The starting design is a 67-residue minibinder that lays its first helix across the strands of the LPS export ABC transporter periplasmic protein LptC, from the Terrabacteria group, while its second helix meets a neighboring loop. Nothing here is measured; all structures and outcomes are computed.

Target sequence: MKNKFTYILVGLFASMGVVNADMFVPDFETMPAIRCDVSETIYNQDNTVVTHNKYFRIFRIDDEAKKVYLQKAPVDNLLYIDENKVQIHLQTLTDDSIISEQVTIDRTNNTYSGTSQIMYDNAMFQSRYAKTNGLCKALN

Starting design: SDELNMIAGMIKAYQIFEDKAKRRLAKAEKEGDEEGTAHFRADAEAHSKKIDELTDSYEALKEKLAQ

Modelled complex:
Amino acid sequence: MKNKFTYILVGLFASMGVVNADMFVPDFETMPAIRCDVSETIYNQDNTVVTHNKYFRIFRIDDEAKKVYLQKAPVDNLLYIDENKVQIHLQTLTDDSIISEQVTIDRTNNTYSGTSQIMYDNAMFQSRYAKTNGLCKALN
Amino acid sequence: SDELNMIAGMIKAYQIFEDKAKRRLAKAEKEGDEEGTAHFRADAEAHSKKIDELTDSYEALKEKLAQ
Repeated sequence: MKNKFTYILVGLFASMGVVNADMFVPDFETMPAIRCDVSETIYNQDNTVVTHNKYFRIFRIDDEAKKVYLQKAPVDNLLYIDENKVQIHLQTLTDDSIISEQVTIDRTNNTYSGTSQIMYDNAMFQSRYAKTNGLCKALN
Repeated sequence: SDELNMIAGMIKAYQIFEDKAKRRLAKAEKEGDEEGTAHFRADAEAHSKKIDELTDSYEALKEKLAQ
């Protein structure tokens, strides 16, 4: 029979010693960020346009750690990173769809580009695809 | 490659949908929901077929890129 104080003791040591080590999280308020303003066009598979969207994304790139954050969430599938380019794969679940997206940020000219597939839970609906492009700028 | 990664992501997506359709099918069958049974069986079969097609596309592209 395990005592819940065993669980608390681990937490207590984490707060005294481990807080300085284990509670080191990125300080997103001081981490350099880039804002990408994105234009998206969604197509049916027959290449007819469904809609156009505009939105923005905030990326934080940690070159030393080889980590990328989108809206302060870590990106799990970082495909490539160097001083010239970042490539990521994103998968987003909605109530009735999954969006699989590949994004490239060109750091030499501060552009954003991407492609996505939009797949539906209900098999009656054919998948759609999207193409994105945009411009990025540093936030100071 | 960018194309291989996209196909792999699509396979994962349809696997999620196939699993979900199979669970809904089992529930509909247990409850005697004939309309739901037909619907979720068709979904599961369509998603399984899509996974097979994408898997073939993935392997074909992988072989082409290895040349």

Along helix 1, binder D2, N5 and M6 rest against target Q102, L79 and S100, respectively. Binder M10, A13, Y14, I16 and F17 cover a hydrophobic patch formed by target I98 and M119, and binder K20 and R24 make salt bridges to target D121. From helix 2, D43 and H47 hydrogen-bond to the backbone of the target's D121–A123 loop. Every edit is to the binder and is judged against the working design, the best so far.

Our model suggests that F17W+R24M severely hinders recognition of the target. The mutant cannot be placed reliably. Tryptophan may crowd the site F17 fills among target S97, I98 and M119–D121, and methionine cannot keep the salt bridge to D121, but the effects are not separated.

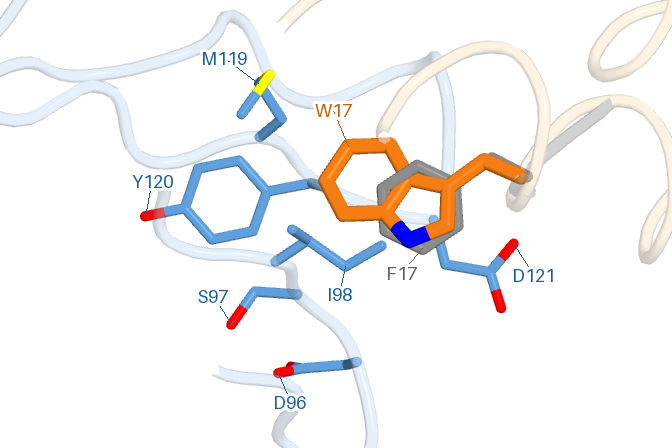
F17W is overlaid on the earlier pose near target I98, M119 and D121, with the old side chain gray, the new one orange and target residues blue. Dashes in these pictures mark polar contacts in a single prediction; a bond that most other predictions lack is treated as absent in the text.

For A13D+H47F, the computed verdict is strongly detrimental. No dependable pose emerges. Binder A13 sits against target I98 and M119, where aspartate would plausibly bury a charge, while H47F removes a hydrogen-bonding group beside the loop.

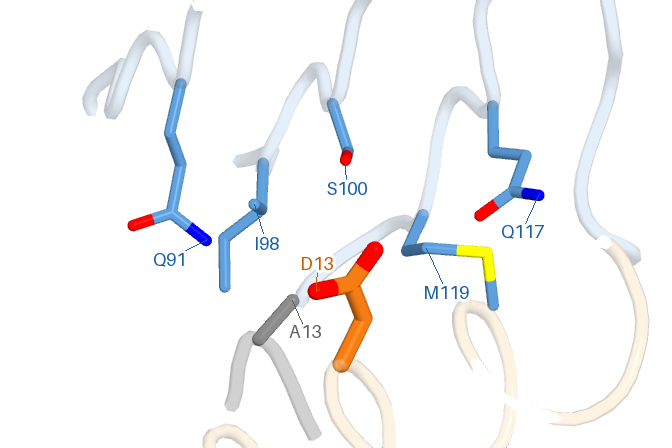
A13D is shown with target I98, Q117 and M119.

With H47F alone, the target is predicted to be held more tightly. Phenylalanine trades the hydrogen bond to the target D121 backbone for packing along D121, N122 and A123, and binder D43 loses its own bond to the loop. Broader packing apparently outweighs these losses, which points to A13D as the previous mutant's liability. H47F enters the working design.

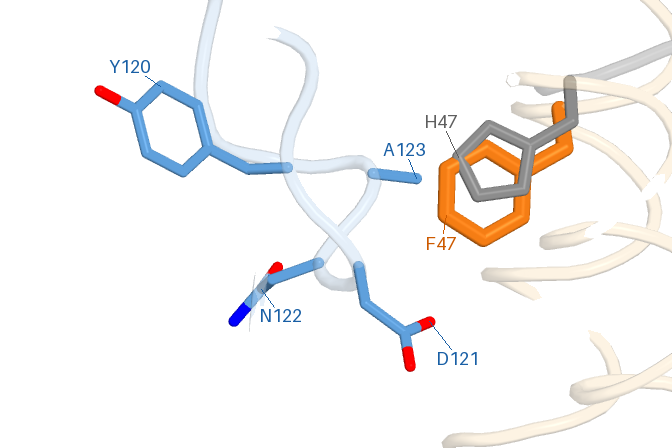
H47F is shown beside target D121, N122 and A123.

The K20E+F47L mutant is expected to bind far less tightly than the working design. Its placement is uncertain. Glutamate would turn a salt bridge with target D121 into repulsion, and leucine removes the ring lying along the loop; either could contribute.

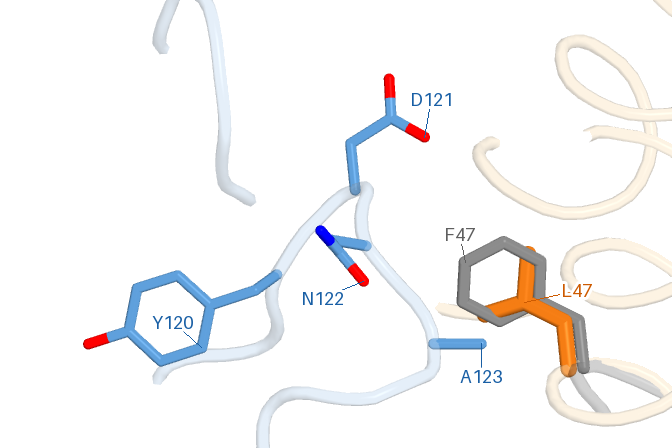
F47L is overlaid on the earlier pose beside target Y120–A123.

Modelling suggests that M10N greatly weakens recognition. Asparagine still meets target Q117 and M119, although binder M6 loses its packing against target S100 and Q117. A short polar amide is probably a poor substitute for methionine over this hydrophobic surface, even with contact preserved.

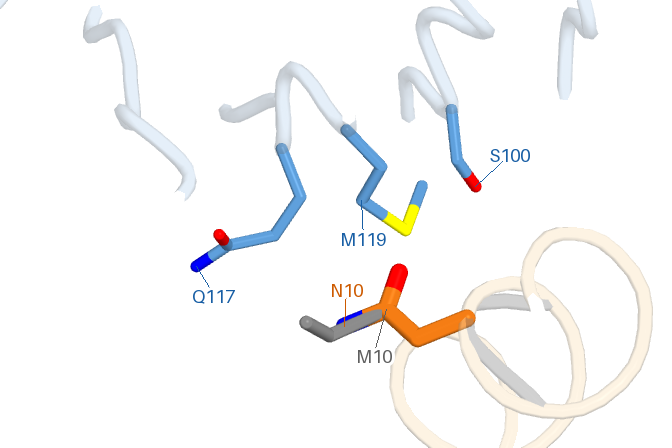
M10N appears near target Q117 and M119, with the old binder overlaid on the new pose.

The predicted verdict on I16A is detrimental. Isoleucine in helix 1 leans on target I98, which alanine hardly reaches, so the likely cost is lost hydrophobic cover.

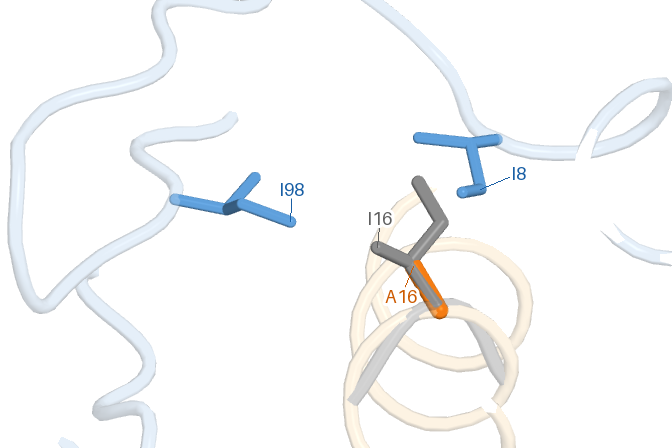
I16A appears near target I98, with the old binder overlaid on the new pose.

Should F47L be adopted alone, the target is expected to be held far more weakly. The model no longer settles on a pose. Since histidine and phenylalanine both sit against the target loop, this position seems to need a flat ring more than hydrophobicity alone. This edit could also account for K20E+F47L, leaving the cost of K20E unknown.

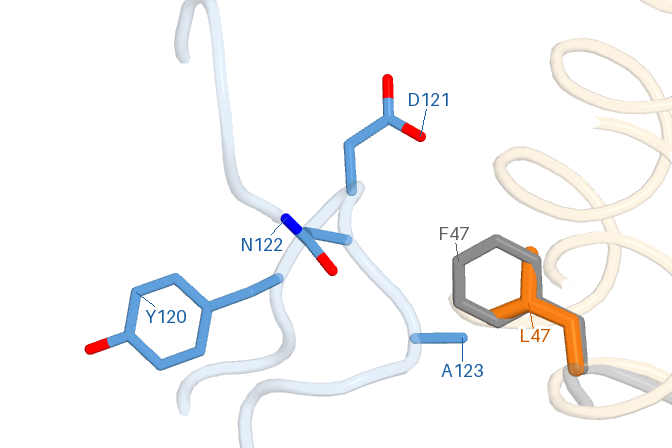
F47L is superimposed on the earlier pose near target D121, N122 and A123.

The F17D mutant is predicted to bind much less tightly than the working design. It finds no convincing position on the target. Aspartate removes the ring covering target I98 and M119 and would bring a negative charge close to target D121, both likely penalties.

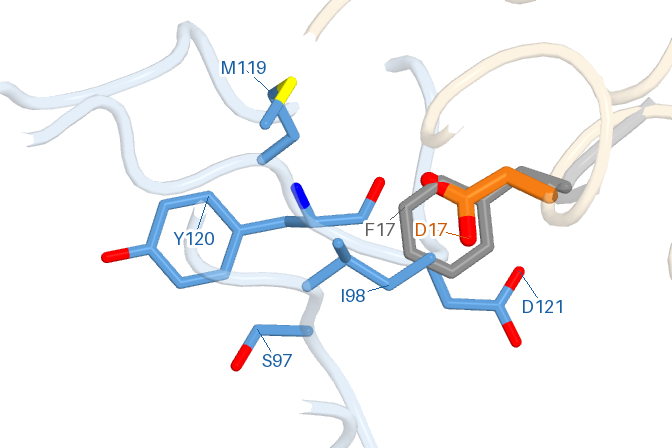
F17D is superimposed on the earlier pose near target I98, M119 and D121.

Our model suggests that Y14F+F47L sharply impairs recognition. Again there is no trustworthy pose. Binder Y14 lies against target M119 in the working design, but F47L is so damaging alone that the value of the tyrosine hydroxyl cannot be read.

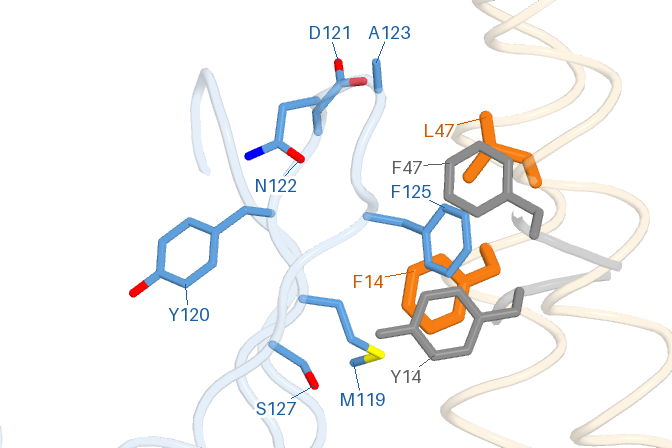
F47L and Y14F are shown with target M119–A123, F125 and S127.

The computed verdict on Y14H+D43L is strongly detrimental. The complex cannot be modelled with confidence. Histidine offers target M119 a smaller, more polar ring, while leucine replaces an aspartate that now only grazes target A123. The loss of tyrosine is a plausible cause, but neither edit is isolated.

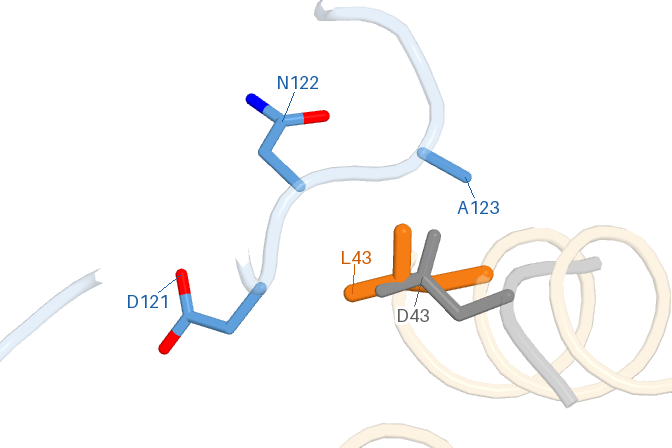
D43L is shown beside target D121, N122 and A123.

Should M6A+K12N be adopted, the target is predicted to be held more tightly. Methionine had rested on target S100, E101, S116 and Q117, whereas alanine just brushes Q102 and Q117. Binder K12 had no stable partner, and asparagine only skims target Q91, which loses its hydrogen bond to the binder G9 backbone. These contacts do not explain the gain, and neither edit can take sole credit. Both join the working design.

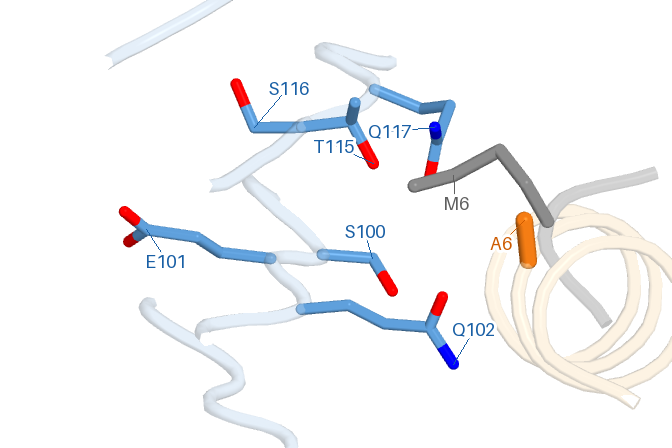
M6A is shown with target S100–Q102 and T115–Q117.

The E59F mutant is expected to bind about as well as the working design. Neither side chain at this helix 2 position makes lasting contact with the target, which probably explains why so large a chemical change matters so little. The edit is not kept.

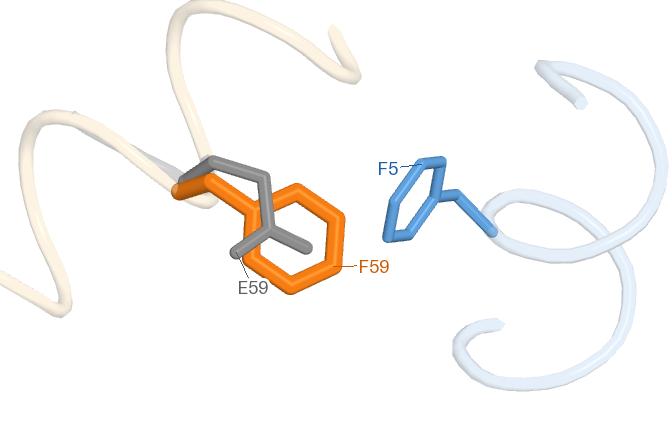
E59F appears with target F5, with the old binder overlaid on the new pose.

Modelling suggests that Y14N severely hinders recognition. Tyrosine lies against target M119, while the shorter asparagine scarcely reaches it. A large ring seems important for covering this methionine, which adds to the suspicion that Y14H hurt the earlier mutant.

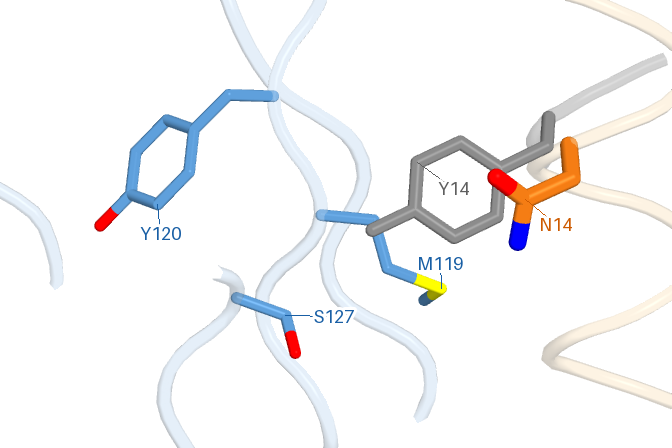
Y14N is shown near target M119, Y120 and S127.

For A13G+F17L, the computed verdict is inconsequential. Glycine gives up most of the contact with target I98 and M119, and leucine keeps I98, M119 and D121 but lets go of S97 and Y120. The binder shifts: its D43 regains a hydrogen bond to the target A123 backbone, while its F47 and K50 lose packing on target N122 and A123, respectively. The rearrangement may compensate for the smaller side chains. Neither edit is carried forward.

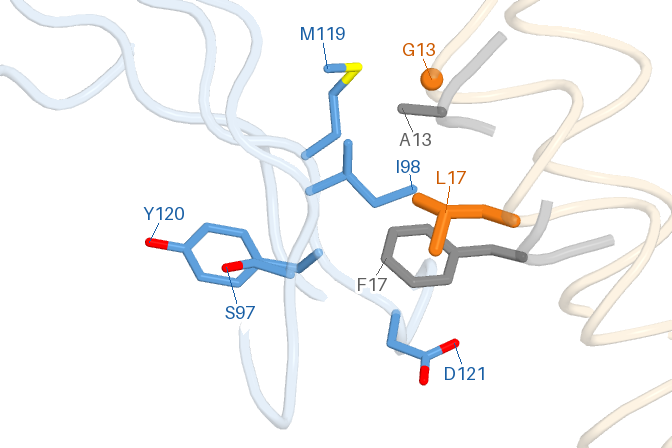
F17L and A13G are shown with target S97, I98 and M119–D121.

With F17Y, the target is predicted to be held about equally tightly. Tyrosine preserves the ring's packing and adds hydrogen bonds to the backbone of target S97, I98 and D121. These may only repay the cost of taking the hydroxyl out of water. The working design keeps F17.

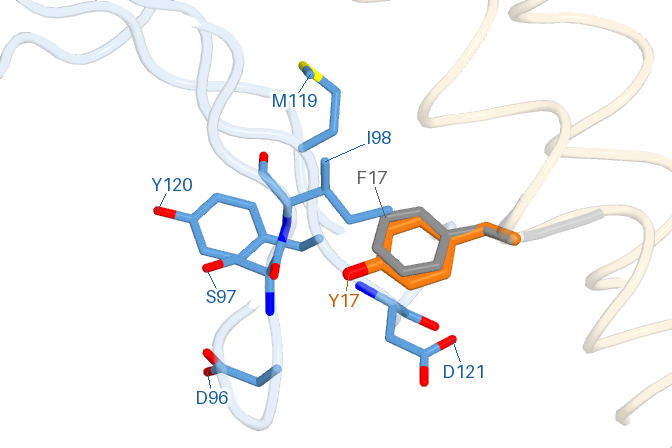
F17Y appears near target S97, I98 and D121, with the old binder overlaid on the new pose.

The D2M mutant is expected to bind more tightly than the working design. By now the aspartate at the start of helix 1 only brushes target Q87, whereas methionine lies across L79, Q87 and Q102. Binder N5 also gains packing on target L79 and H89 and a hydrogen bond to Q102, though binder K50 leaves target A123. The longer, nonpolar side chain probably anchors this end of the helix. D2M enters the working design.

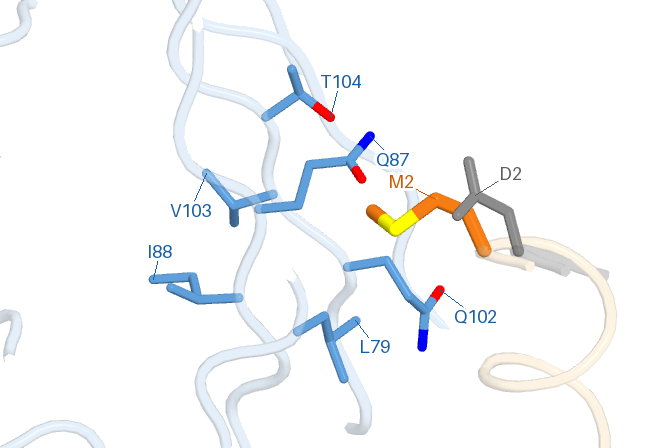
D2M is shown with target L79, Q87 and Q102.

Our model suggests that A6Q hinders recognition. Glutamine settles against target Q117, which alanine only grazed, and the binder M2 backbone gains a hydrogen bond to target Q102. However, M2 loses target L79, and binder N5 loses its packing on target H89 and its bond to Q102. The larger side chain seems to disturb its neighbors, so A6 stays.

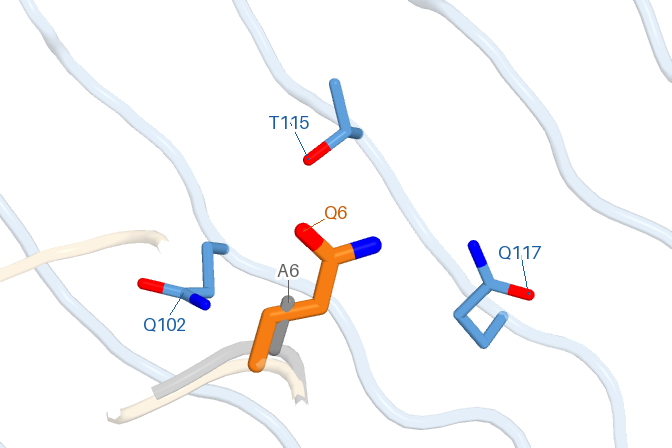
A6Q is shown near target Q102, T115 and Q117.

The predicted verdict on D43Y is inconsequential. Where aspartate hardly met target A123, tyrosine lies along N122–M124 and hydrogen-bonds to N122. The pose moves, bringing binder K50 onto target A123 and binder D52 onto target K2, but binder R24 loses its salt bridge to target D121 and binder F47 parts from target N122. Gains and losses appear to cancel, and the edit is set aside.

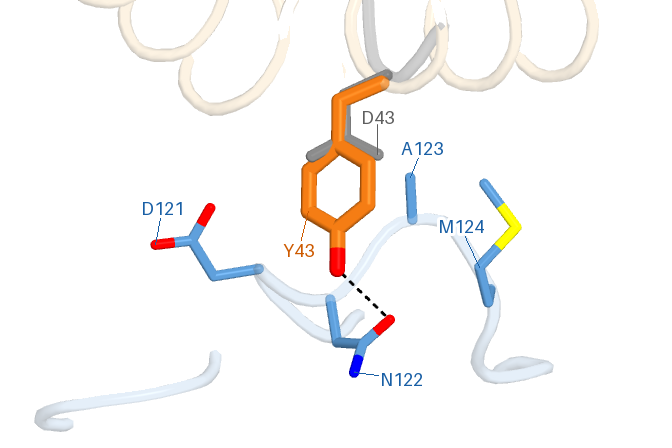
D43Y appears beside target D121–M124, with the old binder overlaid on the new pose.

Should F17Y be adopted now that M2 is present, the target is again expected to be held about equally tightly. The ring keeps its partners, hydrogen bonds form to the backbone of target S97 and I98, and binder K50 returns to target A123. As before, the hydroxyl seems to be accommodated without net benefit, and F17 remains.

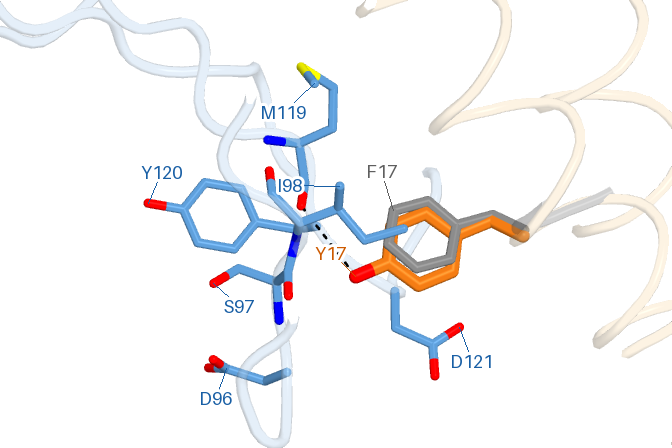
F17Y is shown with target S97, I98 and M119–D121.

The best design overall carries D2M+M6A+K12N+H47F. It is predicted to bind far better than the starting design, and its interface is modelled with confidence.

Final design: SMELNAIAGMINAYQIFEDKAKRRLAKAEKEGDEEGTAHFRADAEAFSKKIDELTDSYEALKEKLAQ

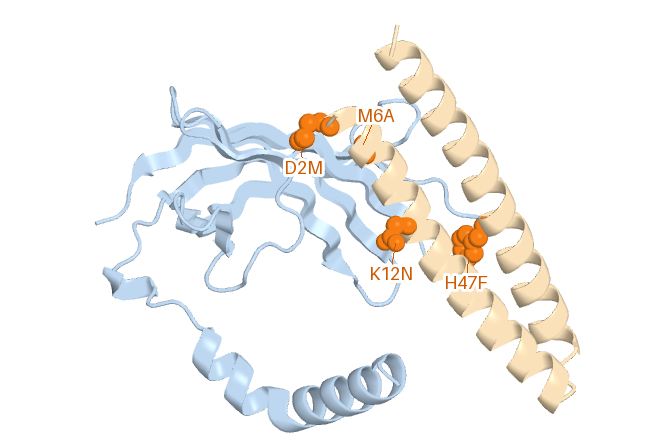
The whole final complex is shown with the target pale blue, the binder pale orange and the side chains that differ from the start as orange spheres.

The predictions favor a binder that covers target I98 and M119 with a largely nonpolar helix face: methionine at binder position 10, a small uncharged residue at 13, tyrosine at 14, isoleucine at 16, and phenylalanine or tyrosine at 17. Leucine at 17 is also tolerated, at least alongside A13G. Against the target's D121–A123 loop they favor a flat ring at binder position 47, with phenylalanine ahead of histidine. Binder K20 and R24 complement target D121, although neither is tested alone. At the start of helix 1, the predictions favor methionine at 2 and alanine over glutamine at 6, a combination that leaves binder N5 against target L79, H89 and Q102.

They disfavor aspartate at binder position 17 and probably at 13, short polar side chains at 10 or 14, alanine at 16 and leucine at 47. Added hydrogen bonds from 17 or 43, and a ring at 59 away from the interface, bring no predicted gain.